Antibody Fv variants against an SCP2 domain-containing protein from Chloroflexota

Target (residues written without a prefix): MADIVPYLERIRAHFELPETREAFRGFARTIQFIITDLRRNFVLSIAQDGSATLTEETLPQPDITFTTSSDTLAGILDGTVNPQLALITRKLKVSGKMEDLAKLQKLF

Starting Fv (heavy chain H:, light chain L:, each numbered sequentially): VH: EVTLKESGPALVKPTQTLTLTCTFSGFLLNTFFFMLGWIRQPPGKALEWLANIFYNDLKLYNPSLKNRLTISKDTSKNQVVLTMTNMDPVDTATYYCARLNLEGYDVWGQGTMVTVSS VL: DIQMTQSPSSLSASVGDRVTITCLASEDIDDDPAWYQQKPGKAPKLLIYAADKLESGVPSRFSGSGSGTDYTLTISSLQPEDFATYYCQQMRGLPWTFGGGTKVEIK

Predicted complex (target, then binder):
């Protein structure tokens, strides 16, 4: 089991970069992470100005949901797990509109 | 409309190298949503997965055949190419190109029959 | 390798019958499998993905169920166009593998 909070914070901190903020300007979305082995849920909220906040909570209707284990998410962010293969093998499950998901692939 | 079409020789002699080309249209191989792969089916037998190639050039091969298989892509021509060395009569099959999305192989070519015979 | 044992290998049924095809994985595949239909001389067609989700354009008489190692494809009321061979497939672990197929013949 990985301590997932530092990994999720790295995603949030990426939105402090000017190029990331500009790329996500106008992309106000909520992204829920369901961490199955830890039984913990997190939400990354991207604001209209392209900034982001991270909270530990569960939303009833997030715009995008990722469901995965702590080790799989850590491996994706460390580059030791291929995210496409994780999706195909269903070690990473995703829901959301296709155009929203395509935008997020730029973070990987 | 999404299409895939296999091309290559219909007859190959034992020990020769088979080269198959899949030409695709109606989508781009530039996102993590779509991958292309090769699956074969000997006459009257089950499907066998051979290889997949991803937009970022990650390549997966069936381990039982990996020393004989090479998959590559040429995105400027919308093509994926499979080569298989040292062909044998047991490799006689219909070879399919297929698109893999996040759900499964959702689009298939019509297949090309390859016969390996002296 | 994860083996997919499919049964029966063939069956005959009448139009309107309920048909059930099973697929047994050699290890837990966590709702992974897809189901394909293949008519003679044609490429396979995706019917069901993620164990129980219906592909767009597939008639609602097709359904998938199961979990863990045991999965089923059900045709609730067999139609003449449903004579075909059906395959399950797992993509949980490499190499990706298909079941041996179930040939459905219409009486």
């Amino acid at each position: 089991m990985a301590d997932i909070v530092p990994y999720l914070e790295r995603i949030r901190a990426h939105f402090e970069l000017p190029e990331t903020r500009e790329a996500f300007r106008g992309f106000a979305r909520t992204i829920q992470f369901i961490i199955t082995d830890l039984r913990r849920n997190f939400v990354l909220s991207i604001a209209q100005d392209g900034s982001a906040t991270l909270t530990e909570e569960t939303l009833p209707q997030p715009d995008i949901t990722f469901t995965t284990s702590s080790d799989t998410l850590a491996g994706i962010l460390d580059g030791t797990v291929n995210p496409q293969l994780a999706l195909i093998t269903r070690k990473l499950k995703v829901s959301g509109k296709m155009e929203d998901l395509a935008k997020l692939q730029k973070l990987f | 409309e999404v299409t895939l079409k296999e091309s290559g020789p219909a007859l190959v002699k034992p020990t020769q190298t088979l080269t198959l080309t899949c030409t695709f249209s109606g989508f781009l191989l530039n996102t993590f949503f779509f991958m292309l792969g090769w699956i074969r089916q000997p006459p009257g037998k089950a499907l066998e997965w051979l290889a997949n190639i991803f937009y970022n050039d990650l390549k997966l091969y069936n381990p039982s055949l990996k020393n004989r298989l090479t998959i590559s892509k040429d995105t400027s021509k919308n093509q994926v190419v499979l080569t298989m060395t040292n062909m044998d009569p047991v490799d006689t099959a219909t070879y399919y190109c297929a698109r893999l999305n996040l759900e499964g192989y959702d689009v298939w070519g019509q297949g090309t029959m390859v016969t390996v015979s002296s | 390798d994860i083996q997919m044992t499919q049964s029966p290998s063939s069956l005959s049924a009448s139009v309107g019958d309920r048909v059930t095809i099973t697929c047994l994985a050699s290890e837990d595949i966590d709702d992974d499998p897809a189901w394909y239909q293949q008519k003679p001389g044609k490429a396979p067609k995706l019917l069901i993905y993620a164990a129980d989700k219906l592909e767009s354009g597939v008639p609602s008489r097709f359904s998938g169920s199961g979990s863990g190692t045991d999965y089923t494809l059900t045709i609730s009321s067999l139609q003449p166009e449903d004579f075909a061979t059906y395959y399950c497939q797992q993509m949980r672990g490499l190499p990706w593998t298909f079941g041996g197929g179930t040939k459905v013949e219409i009486k």

All structures here were predicted, and every binding outcome was computed from their interfaces rather than measured.

1. The first variant carried H:F33S+H:M35P+H:L58Y, and its predicted hold was looser than that of the starting Fv, which remained the parent sequence. In CDR-H1, H:F33 had rested on target M98, L101 and A102, and H:M35 on I88, while H:L58 in CDR-H2 met N82. The variant could not be placed reliably, but losing an aromatic ring and restricting the backbone with proline were plausible costs.

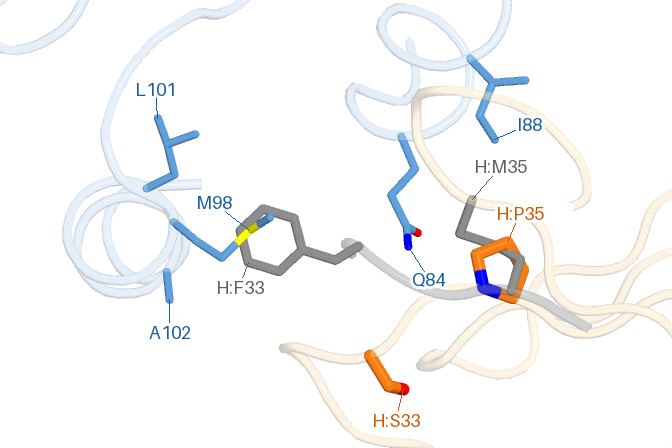
H:F33S and H:M35P overlaid on the parent's pose near Q84, I88, M98, L101 and A102, with old side chains gray, new ones orange and target residues blue. Each close-up shows one of several predicted models, with close polar atoms joined by dashes; only those that persist from model to model count as bonds in the text.

2. Placed in the parent sequence, H:N30F+H:N56Y+L:R92F shifted predicted binding unfavorably. H:N30 had only grazed Q105, but H:N56 had hydrogen-bonded to Q84, and L:R92 in CDR-L3 to the T89 backbone. Bulky aromatics may have disrupted these bonds, though no dependable pose emerged to show it.

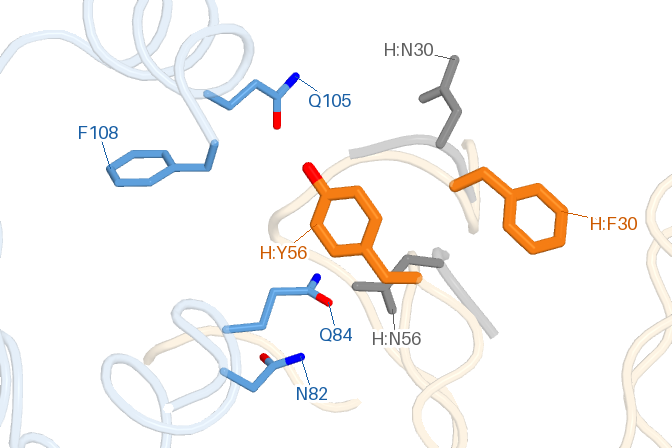
H:N56Y and H:N30F with target N82, Q84, Q105 and F108.

3. H:T31N+H:F32L+H:Y55H left modelled binding about as it was and was not kept. Leucine preserved the phenylalanine's packing on Q84, L87 and Q105 and its backbone hydrogen bond to Q105, suggesting that H:32 did not need a ring. H:H55 hydrogen-bonded to Q84 where tyrosine had packed, and H:N31 scarcely reached Q105.

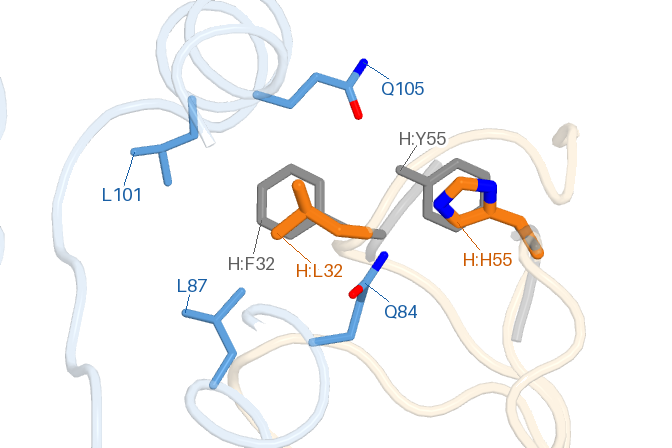
H:F32L and H:Y55H beside target Q84, L87, L101 and Q105.

4. With H:L28P+H:F32I+H:M35Q, all in CDR-H1, the predicted hold was looser. H:L28 had made no lasting target contact, whereas H:F32 and H:M35 had covered the helix bearing L87 and I88. Proline may have distorted the loop, or glutamine may have suited nonpolar I88 poorly, but the pose was too uncertain to tell.

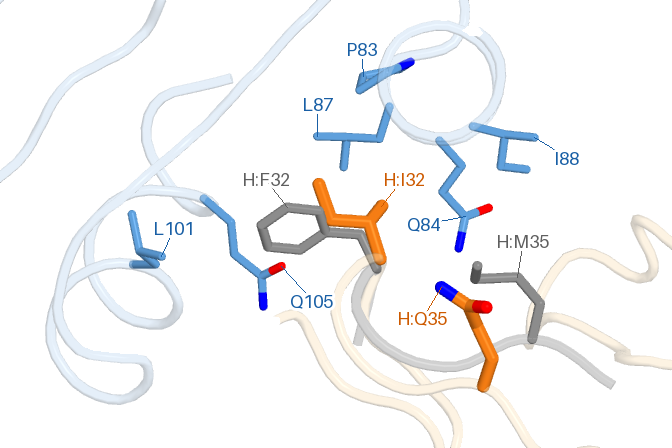
H:F32I and H:M35Q near target P83, Q84, L87, I88 and Q105.

5. Introducing H:T31S+H:F33Y left computed binding roughly where it was, so the parent sequence stood. Serine gave up the threonine's contact with Q105, tyrosine kept M98 but not L101 or A102, and H:F54 came off I88. The contacts did not explain why these losses cost so little.

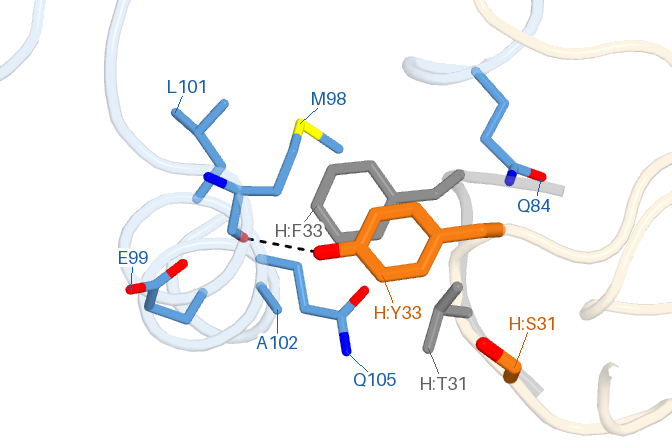
H:F33Y and H:T31S with target M98, L101, A102 and Q105.

6. H:M35L+H:L100I did little to predicted binding and was set aside. Leucine at H:35 lay against I88 as methionine had, while isoleucine at H:100 in CDR-H3 reduced packing on I88 to a light touch. This patch seemed tolerant of conservative hydrophobic swaps.

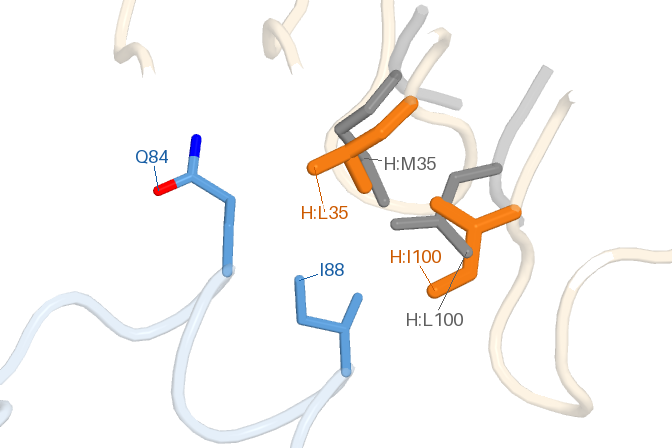
H:M35L and H:L100I beside target Q84 and I88.

7. The substitutions were H:F32I+H:N101F, and the predicted hold was far tighter, making this the parent sequence. H:I32 kept the phenylalanine's contacts and added P83. In CDR-H3, where asparagine had no steady partner, H:F101 settled against M98 and L101. H:F33 exchanged A102 for L87 and V94, H:T31 picked up A102, and H:M35 and L:W96 left I88. Better burial of the target's hydrophobic surface probably helped, although neither substitution was tested alone.

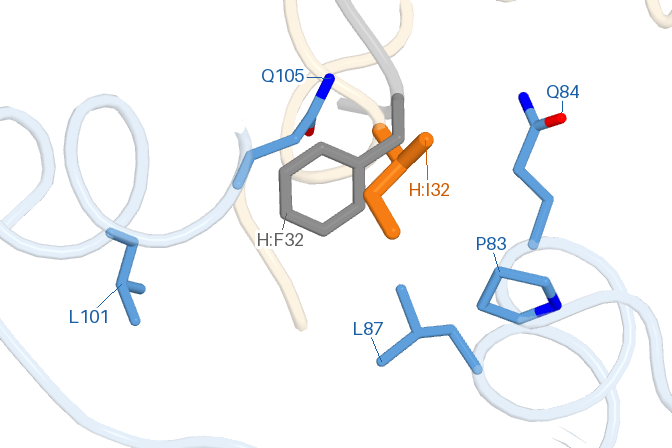
H:F32I among target P83, Q84, L87, L101 and Q105.

8. In the new parent sequence, H:L60I+H:E103Y moved modelled binding unfavorably. Either residue at H:60 contacted I88. H:E103 had only brushed R90 and K93, whereas tyrosine lay against R90 and hydrogen-bonded to the V94 backbone. However, H:I32 lost its packing on Q105, H:R99 on M98 and H:L102 on L101, so accommodating the ring may have cost more than it gained.

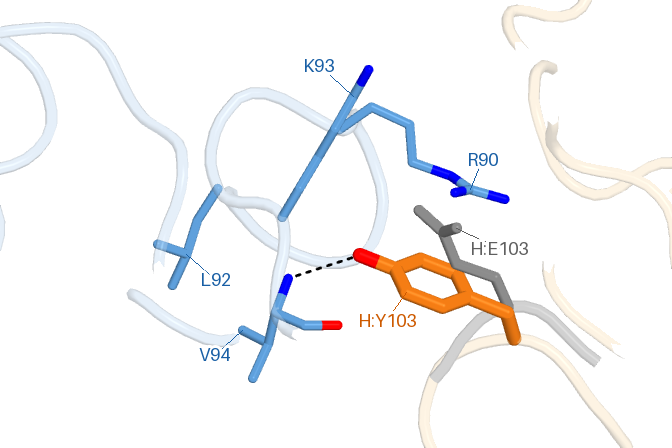
H:E103Y with target R90, L92, K93 and V94.

9. H:F101M+H:E103Q greatly weakened predicted binding. Methionine still reached M98 but missed L101, and glutamine, like the glutamate, made only glancing contacts. The backbone hydrogen bond from L:D30 to K93 also disappeared, as did packing by H:I32 on Q105 and H:R99 on M98. A flexible chain may have filled the space less well than a ring, though removing a negative charge near R90 could also have mattered.

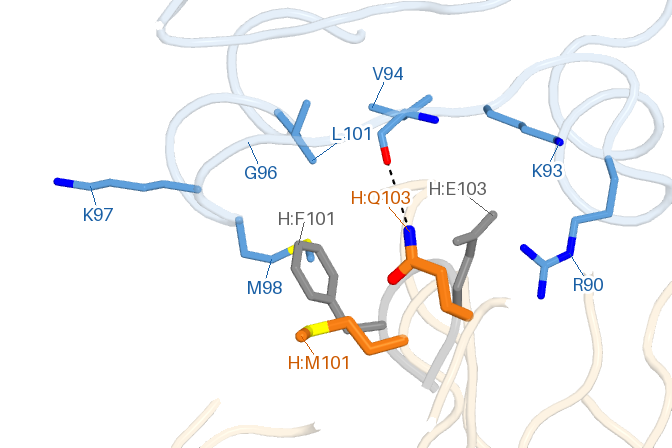
H:F101M and H:E103Q near target R90, K93, V94, M98 and L101.

10. For H:N30G+H:R99Y+L:D32Y, the computed hold was far looser. L:D32 in CDR-L1 had formed a salt bridge with R90 in a target loop, H:R99 had leaned on M98, and H:N30 had skimmed Q105. No trustworthy pose resulted, but tyrosine could not supply the aspartate's charge, which was one likely cost.

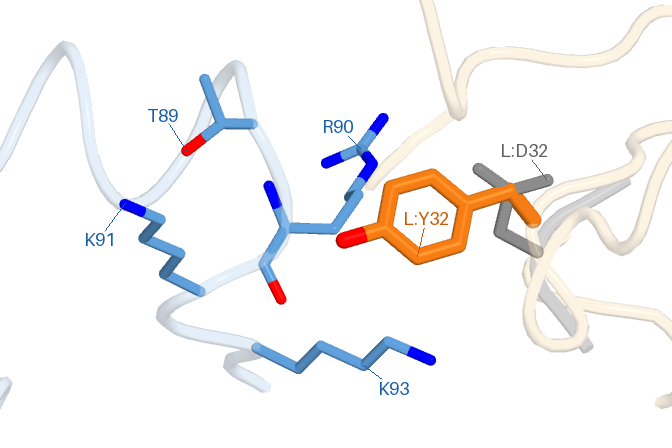
L:D32Y overlaid on the parent's pose beside target T89, R90, K91 and K93.

11. Adding H:I32P+L:D32G shifted predicted binding sharply for the worse. Proline retained only P83, losing Q84, L87 and Q105 along with the backbone hydrogen bond, consistent with its lack of an amide hydrogen. Glycine removed the R90 salt bridge, and H:N56 lost its bond to Q84. The damage could have come from either chain.

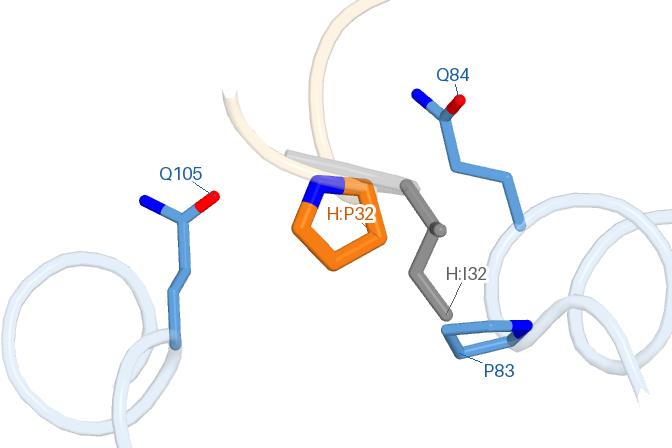
H:I32P near target P83, Q84 and Q105, with the old binder laid onto the new pose.

12. H:N56D+L:M91L weakened modelled binding. Aspartate hydrogen-bonded to N82 instead of Q84, while L:91 kept its backbone bond to R90. CDR-H1 gained a hydrogen bond from H:T31 to Q105 but lost packing on A102, Q105 and L87. The switch of partner at H:56 may have unsettled the neighboring loop.

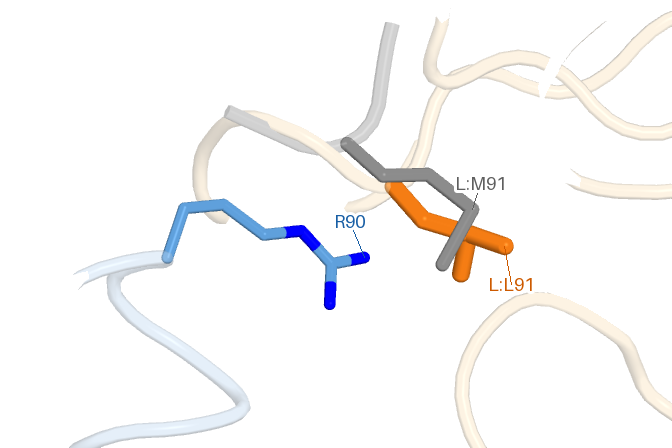
L:M91L beside target R90.

13. The next variant, H:F33V+H:F54M+L:R92K, had a far looser predicted hold. H:F33 had spanned L87, V94 and L101, and valine made no steady contact there. Methionine at H:54 kept Q84 but lost I88, while lysine lay against R90 as arginine had. Removal of the rings therefore looked the likelier cause.

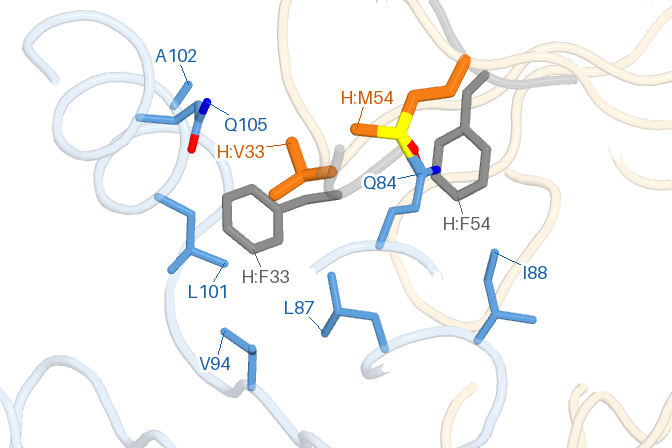
H:F33V and H:F54M with target Q84, L87, I88, V94 and L101.

14. Placed in the parent sequence, H:I32L+L:R92E had a strongly unfavorable effect on computed binding. Leucine held Q84 and L87 but lost P83 and Q105. Glutamate hardly met R90, which also lost its salt bridge to L:D32 and its bond to the L:M91 backbone. Since leucine had been tolerated in variant 3, the charge reversal may have contributed by disturbing an already acidic part of the light chain.

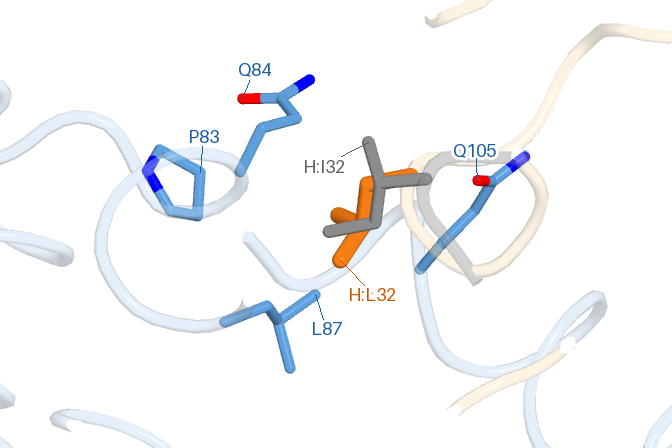
H:I32L among target P83, Q84, L87 and Q105.

15. H:T31L+H:F34I greatly strengthened predicted binding, and the variant became the parent sequence. Leucine extended the threonine's contact with A102 to Q105, isoleucine took over the ring's packing on M98, and H:N30 gained a backbone hydrogen bond to Q105. CDR-H1 may have fitted this helix more snugly, though such modest contact changes only partly explained the gain.

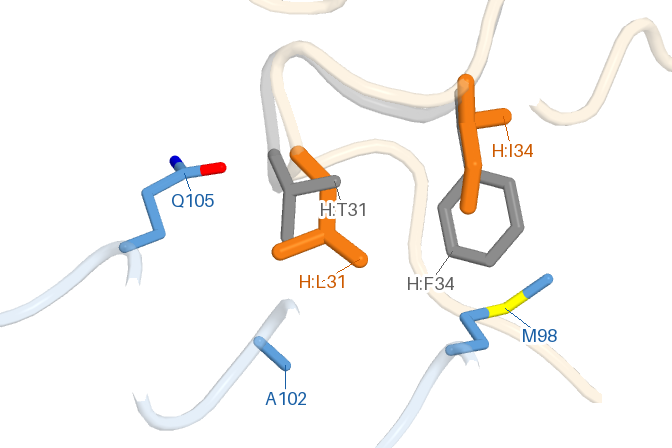
H:T31L and H:F34I beside target M98, A102 and Q105.

16. With H:I32R+H:F54N, the modelled hold was far looser. Arginine made backbone hydrogen bonds to Q84 and Q105 but gave up L87, asparagine gave up I88, and H:N56 lost its bond to Q84. Polar side chains were probably poor cover for the hydrophobic L87 and I88.

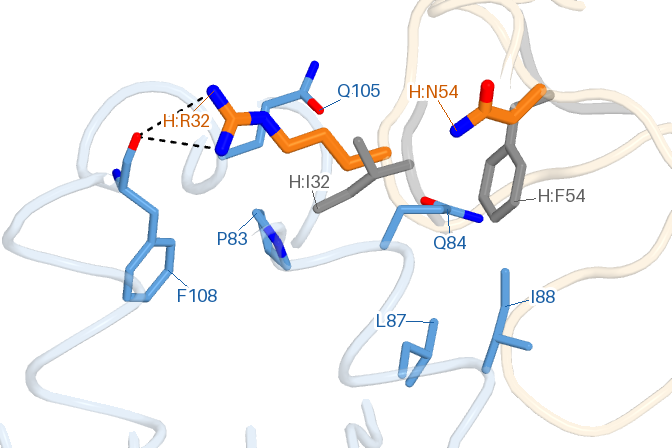
H:I32R and H:F54N near target P83, Q84, L87, I88 and Q105.

17. Introducing H:N30D+H:L31R+L:R92K made predicted binding much less favorable. The H:30 backbone bond survived, but H:R31 kept only A102, and lysine barely reached R90. New charges in CDR-H1 may have been costly to bury, although the contacts alone did not account for so large a drop.

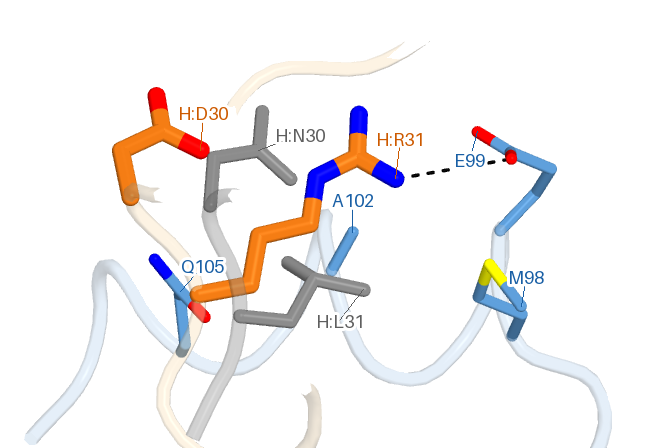
H:L31R and H:N30D with target M98, E99, A102 and Q105.

18. H:L31T+H:E103D+L:M91L strengthened predicted binding and was kept. The restored threonine met both A102 and Q105, as leucine had. Aspartate preserved the salt bridge that H:E103 had by then formed with R90, without the accompanying packing, and L:91 stayed marginal to I88 and R90. H:Y55 replaced H:N30 as a hydrogen-bond partner of Q105. The shorter acid may have suited R90 better, but its effect was not isolated.

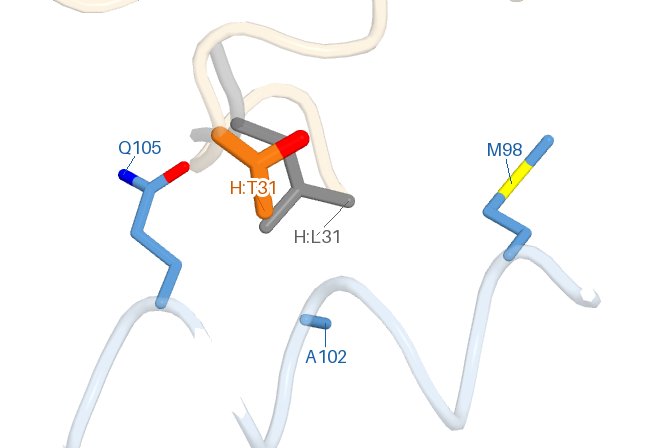
H:L31T beside target M98, A102 and Q105.

Variant 18 was the best overall, with a confidently modelled interface and far better predicted binding than the start, from which it differed by H:F32I+H:F34I+H:N101F+H:E103D+L:M91L.

Final sequence: VH: EVTLKESGPALVKPTQTLTLTCTFSGFLLNTIFIMLGWIRQPPGKALEWLANIFYNDLKLYNPSLKNRLTISKDTSKNQVVLTMTNMDPVDTATYYCARLFLDGYDVWGQGTMVTVSS VL: DIQMTQSPSSLSASVGDRVTITCLASEDIDDDPAWYQQKPGKAPKLLIYAADKLESGVPSRFSGSGSGTDYTLTISSLQPEDFATYYCQQLRGLPWTFGGGTKVEIK

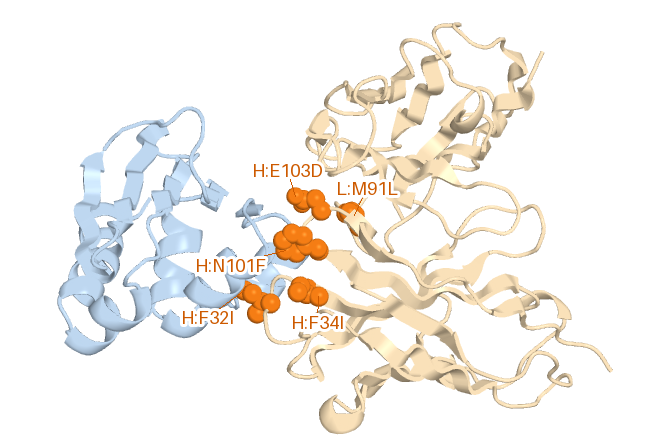
The whole final complex, with the target pale blue, the binder pale orange and side chains that differ from the start as orange spheres.

The predictions favored hydrophobic heavy-chain cover for the target's helices and adjoining strand. That meant isoleucine at H:32 against P83, Q84, L87 and Q105, an aromatic at H:33 over L87, V94 and L101, isoleucine at H:34 on M98, and phenylalanines at H:54 on I88 and H:101 on M98 and L101. Around this core, they favored asparagine at H:56 for Q84, aspartates at H:103 and L:32 for R90, and aspartate at L:30 for K93. Either threonine or leucine served at H:31.

They disfavored variants that put proline or new charges into CDR-H1, replaced the rings at H:33, H:54 or H:101 with nonaromatic side chains, removed the acids facing R90, or replaced the arginine at L:92. Because every variant combined substitutions, these preferences for individual positions remained inferences.